Designing a minibinder for glutathione S-transferase kappa from Strongyloidea

Target sequence: MTSFRPMHGLHSRWVFLILRNQDNFTSNLPIQSLLRYENVWPIKVNLKPFSLRGVMQESGNRPPGFVPAKSMYMLKDLERNNAYWNMKLKPPKSFMKWIKTKSSDNAMKLLLVVQKEQPEKLESVSREFWKRIWTRGEPIFEREDFEQVLLASGVSNTAHYIDKIADAAVEHELQKNTSDAIDSGAFGAPWIVVHKNGEEHAFFGSDRLHLIGHLLGQRFHGGLSYFSKL

Starting binder: DDDDDSRDALKEFFRQLQDLVEKFLDDGDDDIDDDEFVEQVEKIAEDTGVSNYYSKDMVGIVAFFFFAAYFDAHQGKGR

Predicted starting complex, target first:
Amino acid sequence: MTSFRPMHGLHSRWVFLILRNQDNFTSNLPIQSLLRYENVWPIKVNLKPFSLRGVMQESGNRPPGFVPAKSMYMLKDLERNNAYWNMKLKPPKSFMKWIKTKSSDNAMKLLLVVQKEQPEKLESVSREFWKRIWTRGEPIFEREDFEQVLLASGVSNTAHYIDKIADAAVEHELQKNTSDAIDSGAFGAPWIVVHKNGEEHAFFGSDRLHLIGHLLGQRFHGGLSYFSKL
Amino acid sequence: DDDDDSRDALKEFFRQLQDLVEKFLDDGDDDIDDDEFVEQVEKIAEDTGVSNYYSKDMVGIVAFFFFAAYFDAHQGKGR
Repeated sequence: MTSFRPMHGLHSRWVFLILRNQDNFTSNLPIQSLLRYENVWPIKVNLKPFSLRGVMQESGNRPPGFVPAKSMYMLKDLERNNAYWNMKLKPPKSFMKWIKTKSSDNAMKLLLVVQKEQPEKLESVSREFWKRIWTRGEPIFEREDFEQVLLASGVSNTAHYIDKIADAAVEHELQKNTSDAIDSGAFGAPWIVVHKNGEEHAFFGSDRLHLIGHLLGQRFHGGLSYFSKL
Repeated sequence: DDDDDSRDALKEFFRQLQDLVEKFLDDGDDDIDDDEFVEQVEKIAEDTGVSNYYSKDMVGIVAFFFFAAYFDAHQGKGR
């Protein structure tokens, strides 16, 4: 995956920056859909781990819980999505404790290390993190968690990747991705930035592919997104 | 109609959930018990009738997201 711009031809190539964070159970679906569109649209998808907490703090975004109508909609929407996609969502067992004392930033740093050194594993490692917290209620915060995620994703030599989480370069990359997201207008995840003709076009959420297709002059086929089992 | 009944139940549920979350956050302590929070959320869901329309697991997930959102806002207020 590290070759993000096969320069053969050098035409109609758009670079997608998808900013992802594992704290949001809904972010996995649009990423899967957009990756499938790499085979249909003349695009290249770059997944960019970022700090959701950092984006929320800097943007001043207010949680939907402060707007009763949004909270009511979210519960209805969650019930429908869980049933339709057979997501088997479960509440995390120690969520309040984790939200007070833990951060997903180290999981994001691990994704950055994987992205640099074994990019073909990035999606599966990210998906395993998501499954741990949202379908099994398992933690994603400590070395033991990272070892299990990497092994489950077929990545050996786990200490190599995990030790690099502490690298200053990895921290700087996380902060850069987070700052880039904020500079592009991000207030949450998933955040998608389309680079077209030297311009940036940002999209928020899981259901914007038809608008991205319109932007690119590409036909949205609908069907590519609908039926990947989680 | 079912939508009107569930809407009223949801309004009351989120009102009581907000009180619960603010209580847990105002205590500001390290002894927040996830089991106690879940138990009280489930009781609110039963008392309001939300449990008649939505699964326990989805109600729990939304309650945890509600807590996370208020926790992040609470941390930002002290800036």

All structures here are computed, so every effect on binding is a prediction rather than a measurement.

Round 1. What does F14Y+M58A+F64Q do to the starting binder, our first reference? F14 touches target S71 and M72, M58 lies against target L78, E79, N82 and L89, and F64 meets target P91, F95 and M96.

Result: The variant is a much poorer predicted binder. Y14 and Q64 gain hydrogen bonds to the target backbone, but A58 loses N82 and L89, and Q64 loses M96. Reduced nonpolar packing probably outweighs the new bonds.

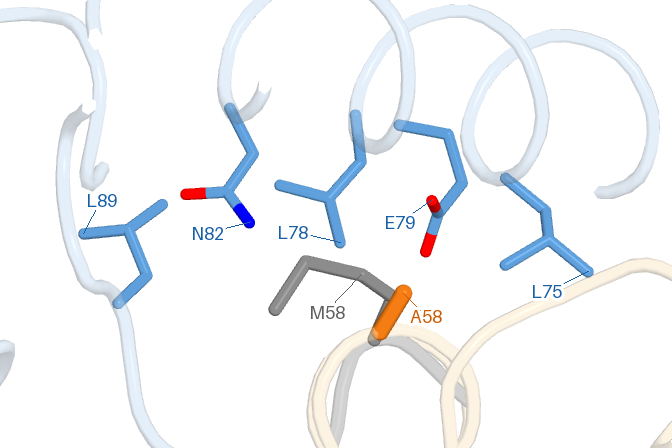
M58A near target L78, E79, N82 and L89, with the old side chain gray, the new one orange and target residues blue. In every panel, a dashed line is a polar contact in that particular model; the description keeps to bonds found in a majority of the models.

Round 2. What happens with M58R alone, which puts a charge in helix 3 beside target L78, E79 and L89?

Result: This is a far poorer predicted binder, with no reliable placement on the target. Despite the nearby glutamate, the leucines may make this site unsuitable for arginine.

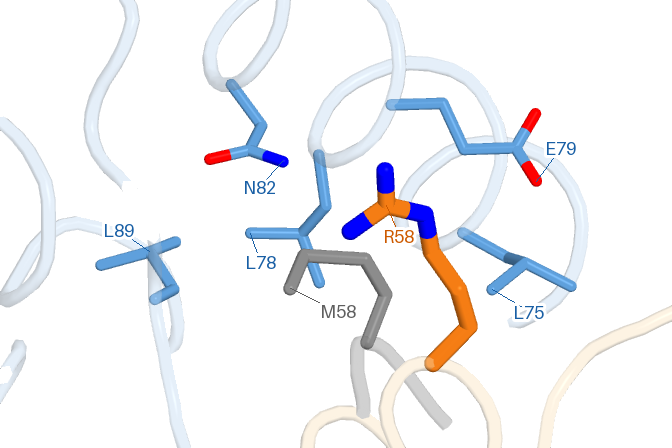
M58R with target L78, E79 and L89.

Round 3. How does D34E+F66L+F71Y fare? Loop residue D34 hydrogen-bonds to the backbone of target F95, M96 and K97. Binder F66 touches target G65 and S71, and F71 touches target I99 and K100.

Result: A better predicted binder emerges and becomes the reference. E34 and Y71 keep their partners, while L66 loses S71. Binder I61 now reaches target F25, and A69 reaches target F66. The helix may sit more snugly, but no single mutation can be credited.

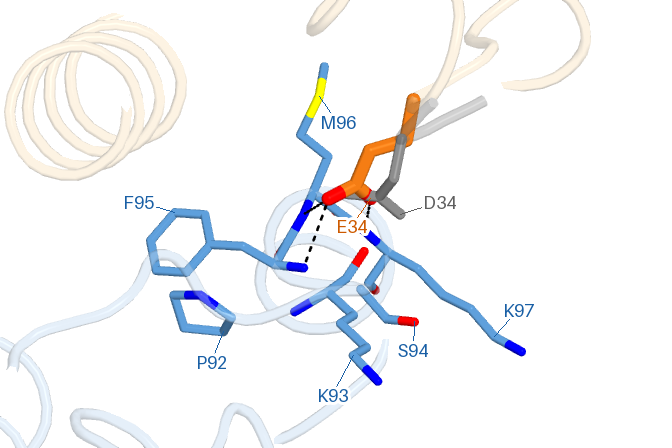
D34E with target S94, F95, M96 and K97.

Round 4. What about R7L+L10M+M58N+F64L? In helix 1, R7 grazes target M72 and L10 rests on it. M58 occupies its leucine-lined site, and F64 contacts target P91, P92, F95 and M96.

Result: The combination is a poorer predicted binder. M10 adds target L75 and K76, and N58 hydrogen-bonds to E79 and N82, but N58 loses L89 and L64 loses P92. Polar bonds again seem not to repay lost packing.

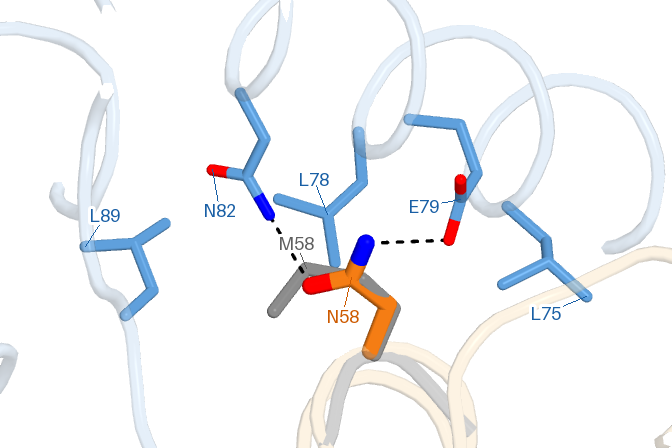
M58N with target L78, E79, N82 and L89.

Round 5. What follows from F14W+E34I+F65W+Y70W? F14 contacts target S71, M72 and L75, and E34 bonds to the target backbone. F65 meets target F25, M74, F95 and W134, while Y70 touches target F66.

Result: It is a much poorer predicted binder, and its position is uncertain. The tryptophans may crowd the interface, and isoleucine cannot make glutamate's side-chain hydrogen bonds.

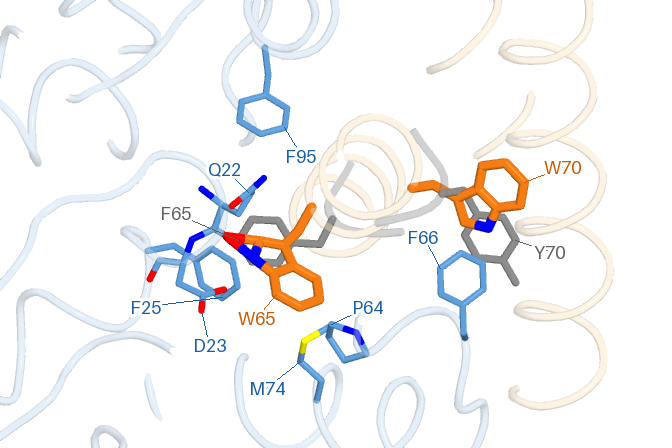
F65W and Y70W with target F25, F66, M74 and F95.

Round 6. What is the effect of L10K+I32V+E34R? L10 touches target M72, loop residue I32 touches target M96 and K100, and E34 bonds to the backbone around target K97.

Result: The design is a far poorer predicted binder, lacking a dependable pose. One possible cause is repulsion between R34 and the target's lysines.

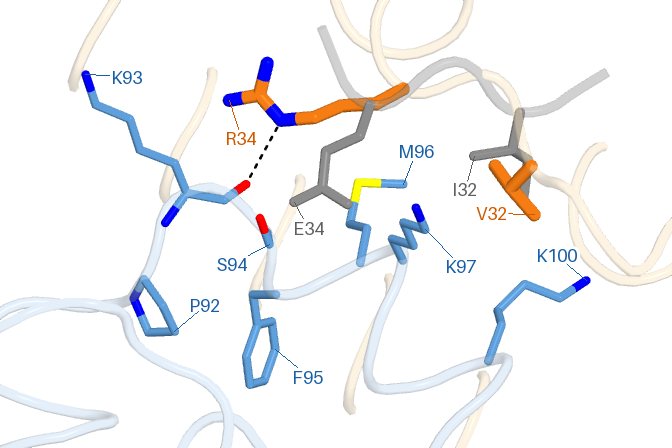
E34R and I32V with target K93, M96, K97 and K100.

Round 7. How does the binder respond to S55A+I61Y+Y70E? Loop residue S55 hydrogen-bonds to target E79, I61 nestles among target F25, L78, L89, K90 and P91, and Y70 touches target F66.

Result: It becomes a much poorer predicted binder with no trustworthy complex. Tyrosine may be too bulky at 61, though the lost hydroxyl at 55 or the charge at 70 could also matter.

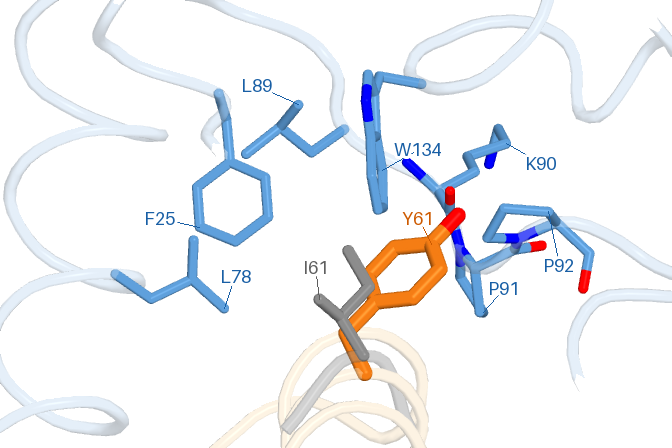
I61Y, laid onto the earlier design's pose, with target F25, L78, L89 and P91.

Round 8. What does Y70A do by removing the ring that rests on target F66?

Result: The variant is about as good a predicted binder, and the reference stays. A70 has no lasting contact, but binder F14 and Q18 now touch target F66, perhaps compensating.

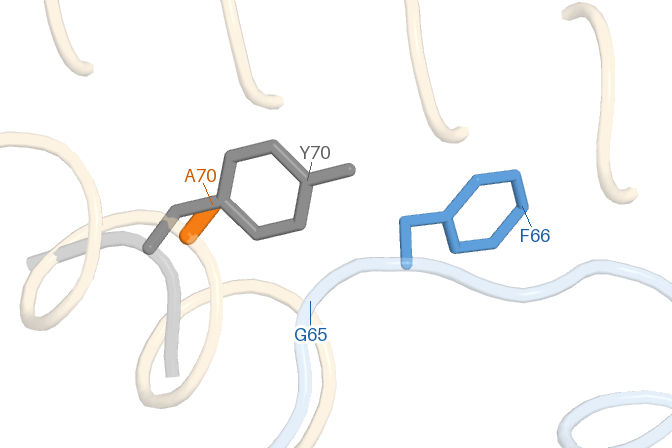
Y70A with target G65 and F66.

Round 9. What comes of L10F+Q18Y+Y70S? L10 touches target M72, Q18 has no consistent partner, and Y70 touches target F66.

Result: This set gives a poorer predicted binder. F10 adds target L75 and K76, Y18 finds no steady partner, and S70 only brushes F66. Binder S55 loses a hydrogen bond to target E79, which may contribute, but the contacts offer no clear explanation.

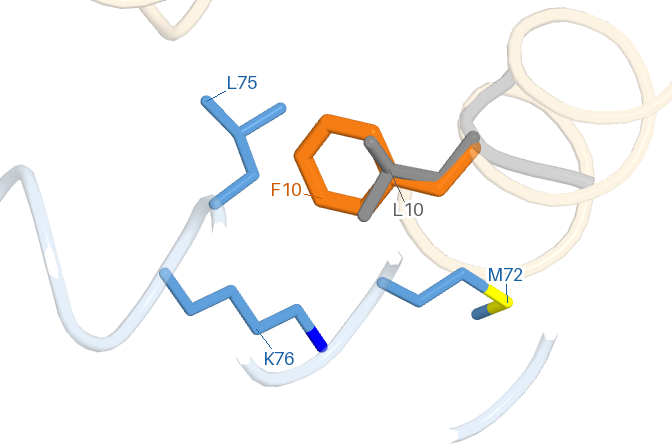
L10F with target M72, L75 and K76.

Round 10. How does M58S alone compare, placing a small polar group beside target L78, E79, N82 and L89?

Result: Serine makes a poorer predicted binder. It hydrogen-bonds to E79 and N82 but falls short of L89. Together with the alanine, arginine and asparagine variants, this suggests that the site prefers a long, uncharged, greasy side chain.

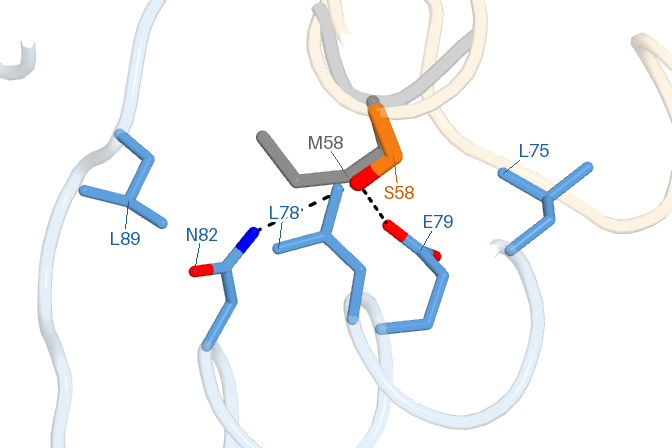
M58S with target L78, E79, N82 and L89.

Round 11. What does Q18M+D57E+F67K bring? Q18 lacks a steady partner, D57 forms a salt bridge with target K90 and touches P91, and F67 rests on target M96.

Result: A far poorer predicted binder results, with no convincing pose. E57 conserves its charge, so a lysine against nonpolar M96 is the likelier suspect, though it is not tested alone.

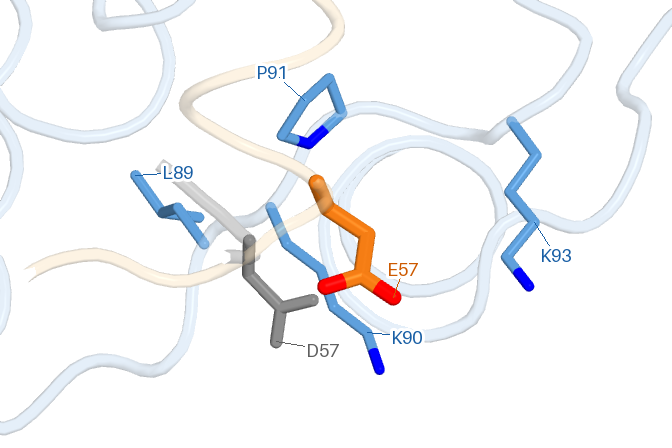
D57E with target K90 and P91.

Round 12. What happens with Y54A+V59I+A68H? Loop residue Y54 covers target L75, K76 and E79, V59 touches target L75, and A68 faces target F95 and I99.

Result: The variant is a poorer predicted binder. A54 loses K76, while I59 and H68 keep the same partners. The missing ring, or a larger polar group in a hydrophobic spot, could be responsible.

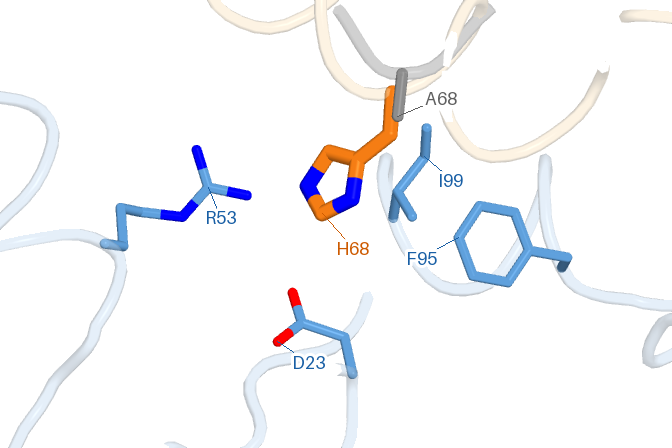
A68H with target F95 and I99.

Round 13. What does F37S do in helix 2, where phenylalanine touches target M96?

Result: It yields a better predicted binder, the new reference. The pose shifts, and S37 packs against target S94, F95 and M96 while hydrogen-bonding to the backbone of K93, F95 and M96. Binder L20 also reaches M96. The small side chain probably lets this region approach the target backbone more closely.

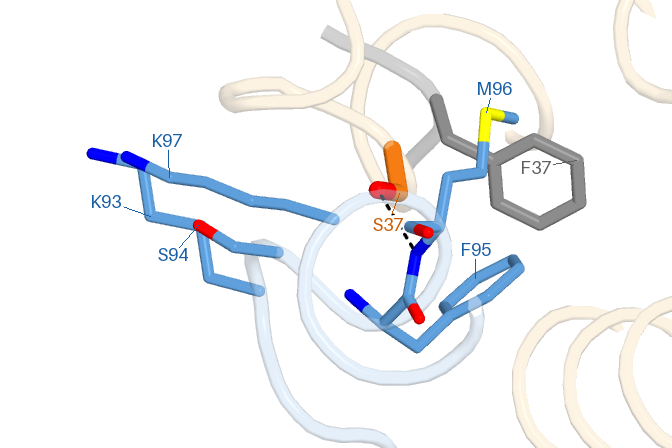
F37S, with the old binder laid onto the new pose, beside target K93, S94, F95 and M96.

Round 14. How does F24H+F67L+A68P+Y71M fare? F24 spans target M96, I99 and K100, F67 touches target F95 and M96, A68 touches I99, and Y71 meets I99 and K100.

Result: This is a much poorer predicted binder. H24 retains only M96, L67 trades M96 for I99, and M71 loses K100. Thinner aromatic packing may hurt, and proline may distort helix 3.

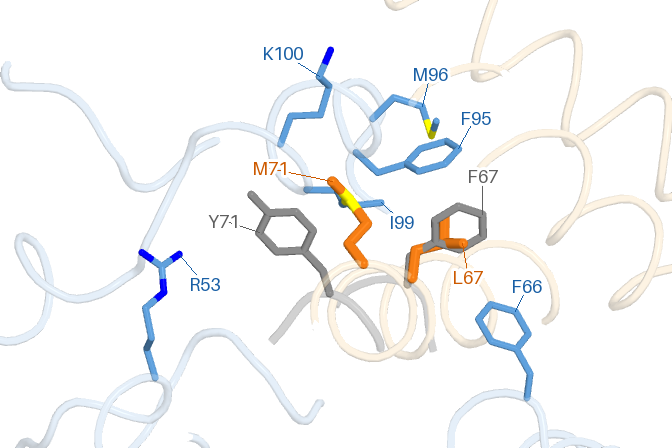
F67L and Y71M with target F95, M96, I99 and K100.

Round 15. What about L10E+F24Y+F64Q+D72Y? L10 touches target M72, and F24 spans target M96, I99 and K100. F64 now sits among target P92, F95, I99, I133 and W134, while D72 pairs with target R53.

Result: Together they make a far poorer predicted binder. Q64 bonds to the P92 backbone but loses I99, I133 and W134. Y24 loses packing on I99 and K100, and Y72 replaces the salt bridge with a hydrogen bond and packing. Weakened hydrophobic contact is a plausible cause.

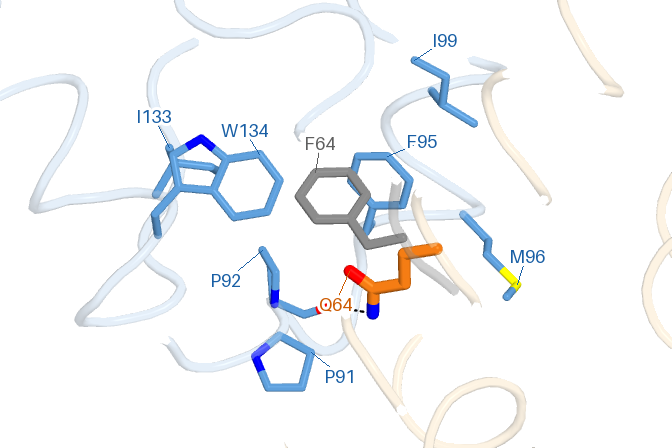
F64Q with target P92, F95, I99, I133 and W134.

Round 16. What does V62H do where valine touches target L75 and L78?

Result: The variant is a comparable predicted binder, so the reference holds. H62 keeps L75 and exchanges L78 for M74, apparently an even trade.

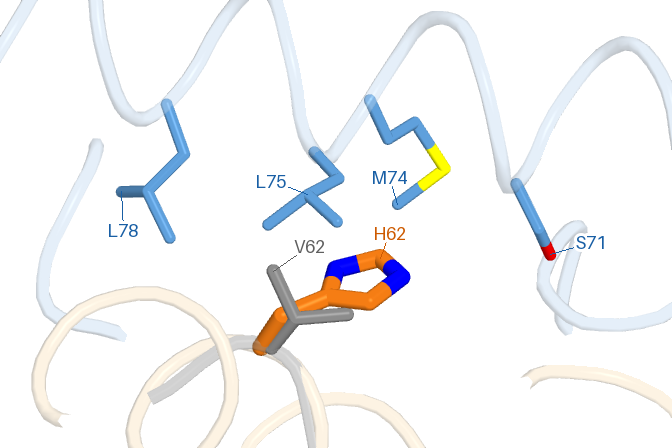
V62H with target M74, L75 and L78.

Round 17. What is the effect of F14Y+V62H+F65I+Y70F? F14 touches target F66 and S71, V62 touches target L75 and L78, F65 touches target M74, and Y70 rests on target P63 and F66 while bonding to the P64 backbone.

Result: The combination is a better predicted binder and is kept. Y14 adds M72 and bonds to the S71 backbone, H62 contacts S71, M74 and L75, and I65 moves to F25 and W134. F70 keeps its packing without the hydrogen bond. Binder D72 gains a salt bridge to target R20. The side chains may fit better collectively, since V62H alone makes little difference.

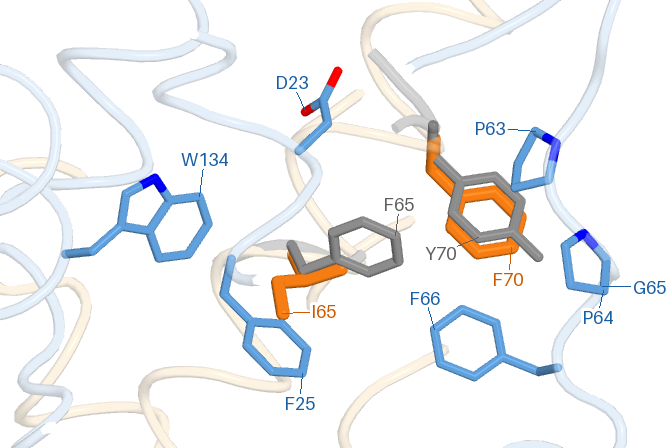
F65I and Y70F with target F25, P63, F66 and W134.

The best design carries F14Y+D34E+F37S+V62H+F65I+F66L+Y70F+F71Y. It is a far better predicted binder than the start, with a confidently modeled interface.

Final binder: DDDDDSRDALKEFYRQLQDLVEKFLDDGDDDIDEDESVEQVEKIAEDTGVSNYYSKDMVGIHAFILFAAFYDAHQGKGR

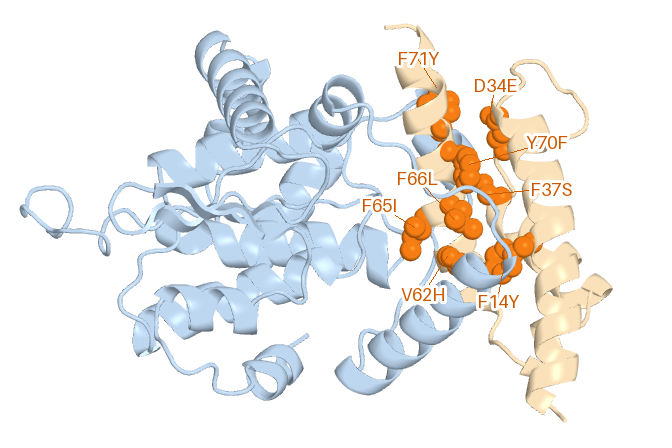
The final complex, with the target pale blue, the binder pale orange and side chains that differ from the start as orange spheres.

What does this target want from a binder? The predictions favor a largely hydrophobic face on helix 3: methionine at 58 against target L78, isoleucine at 61 and 65 near target W134, and aromatics at 64, 67 and 71 which, with binder F24, cover target F95, M96 and I99. Around that core, they favor a small serine at 37 for the target backbone, tyrosine at 14 for target S71, and acids at 34 and 72 facing target K100 and R53. Binder positions 62 and 70 appear more tolerant.

The clearest things to avoid are a short polar side chain or arginine at 58 and a bulky ring at 37. Grouped mutations warn, less certainly, against glutamine at 64, positive charge at 34 or 67, oversized residues at 61 or 65, and proline within helix 3.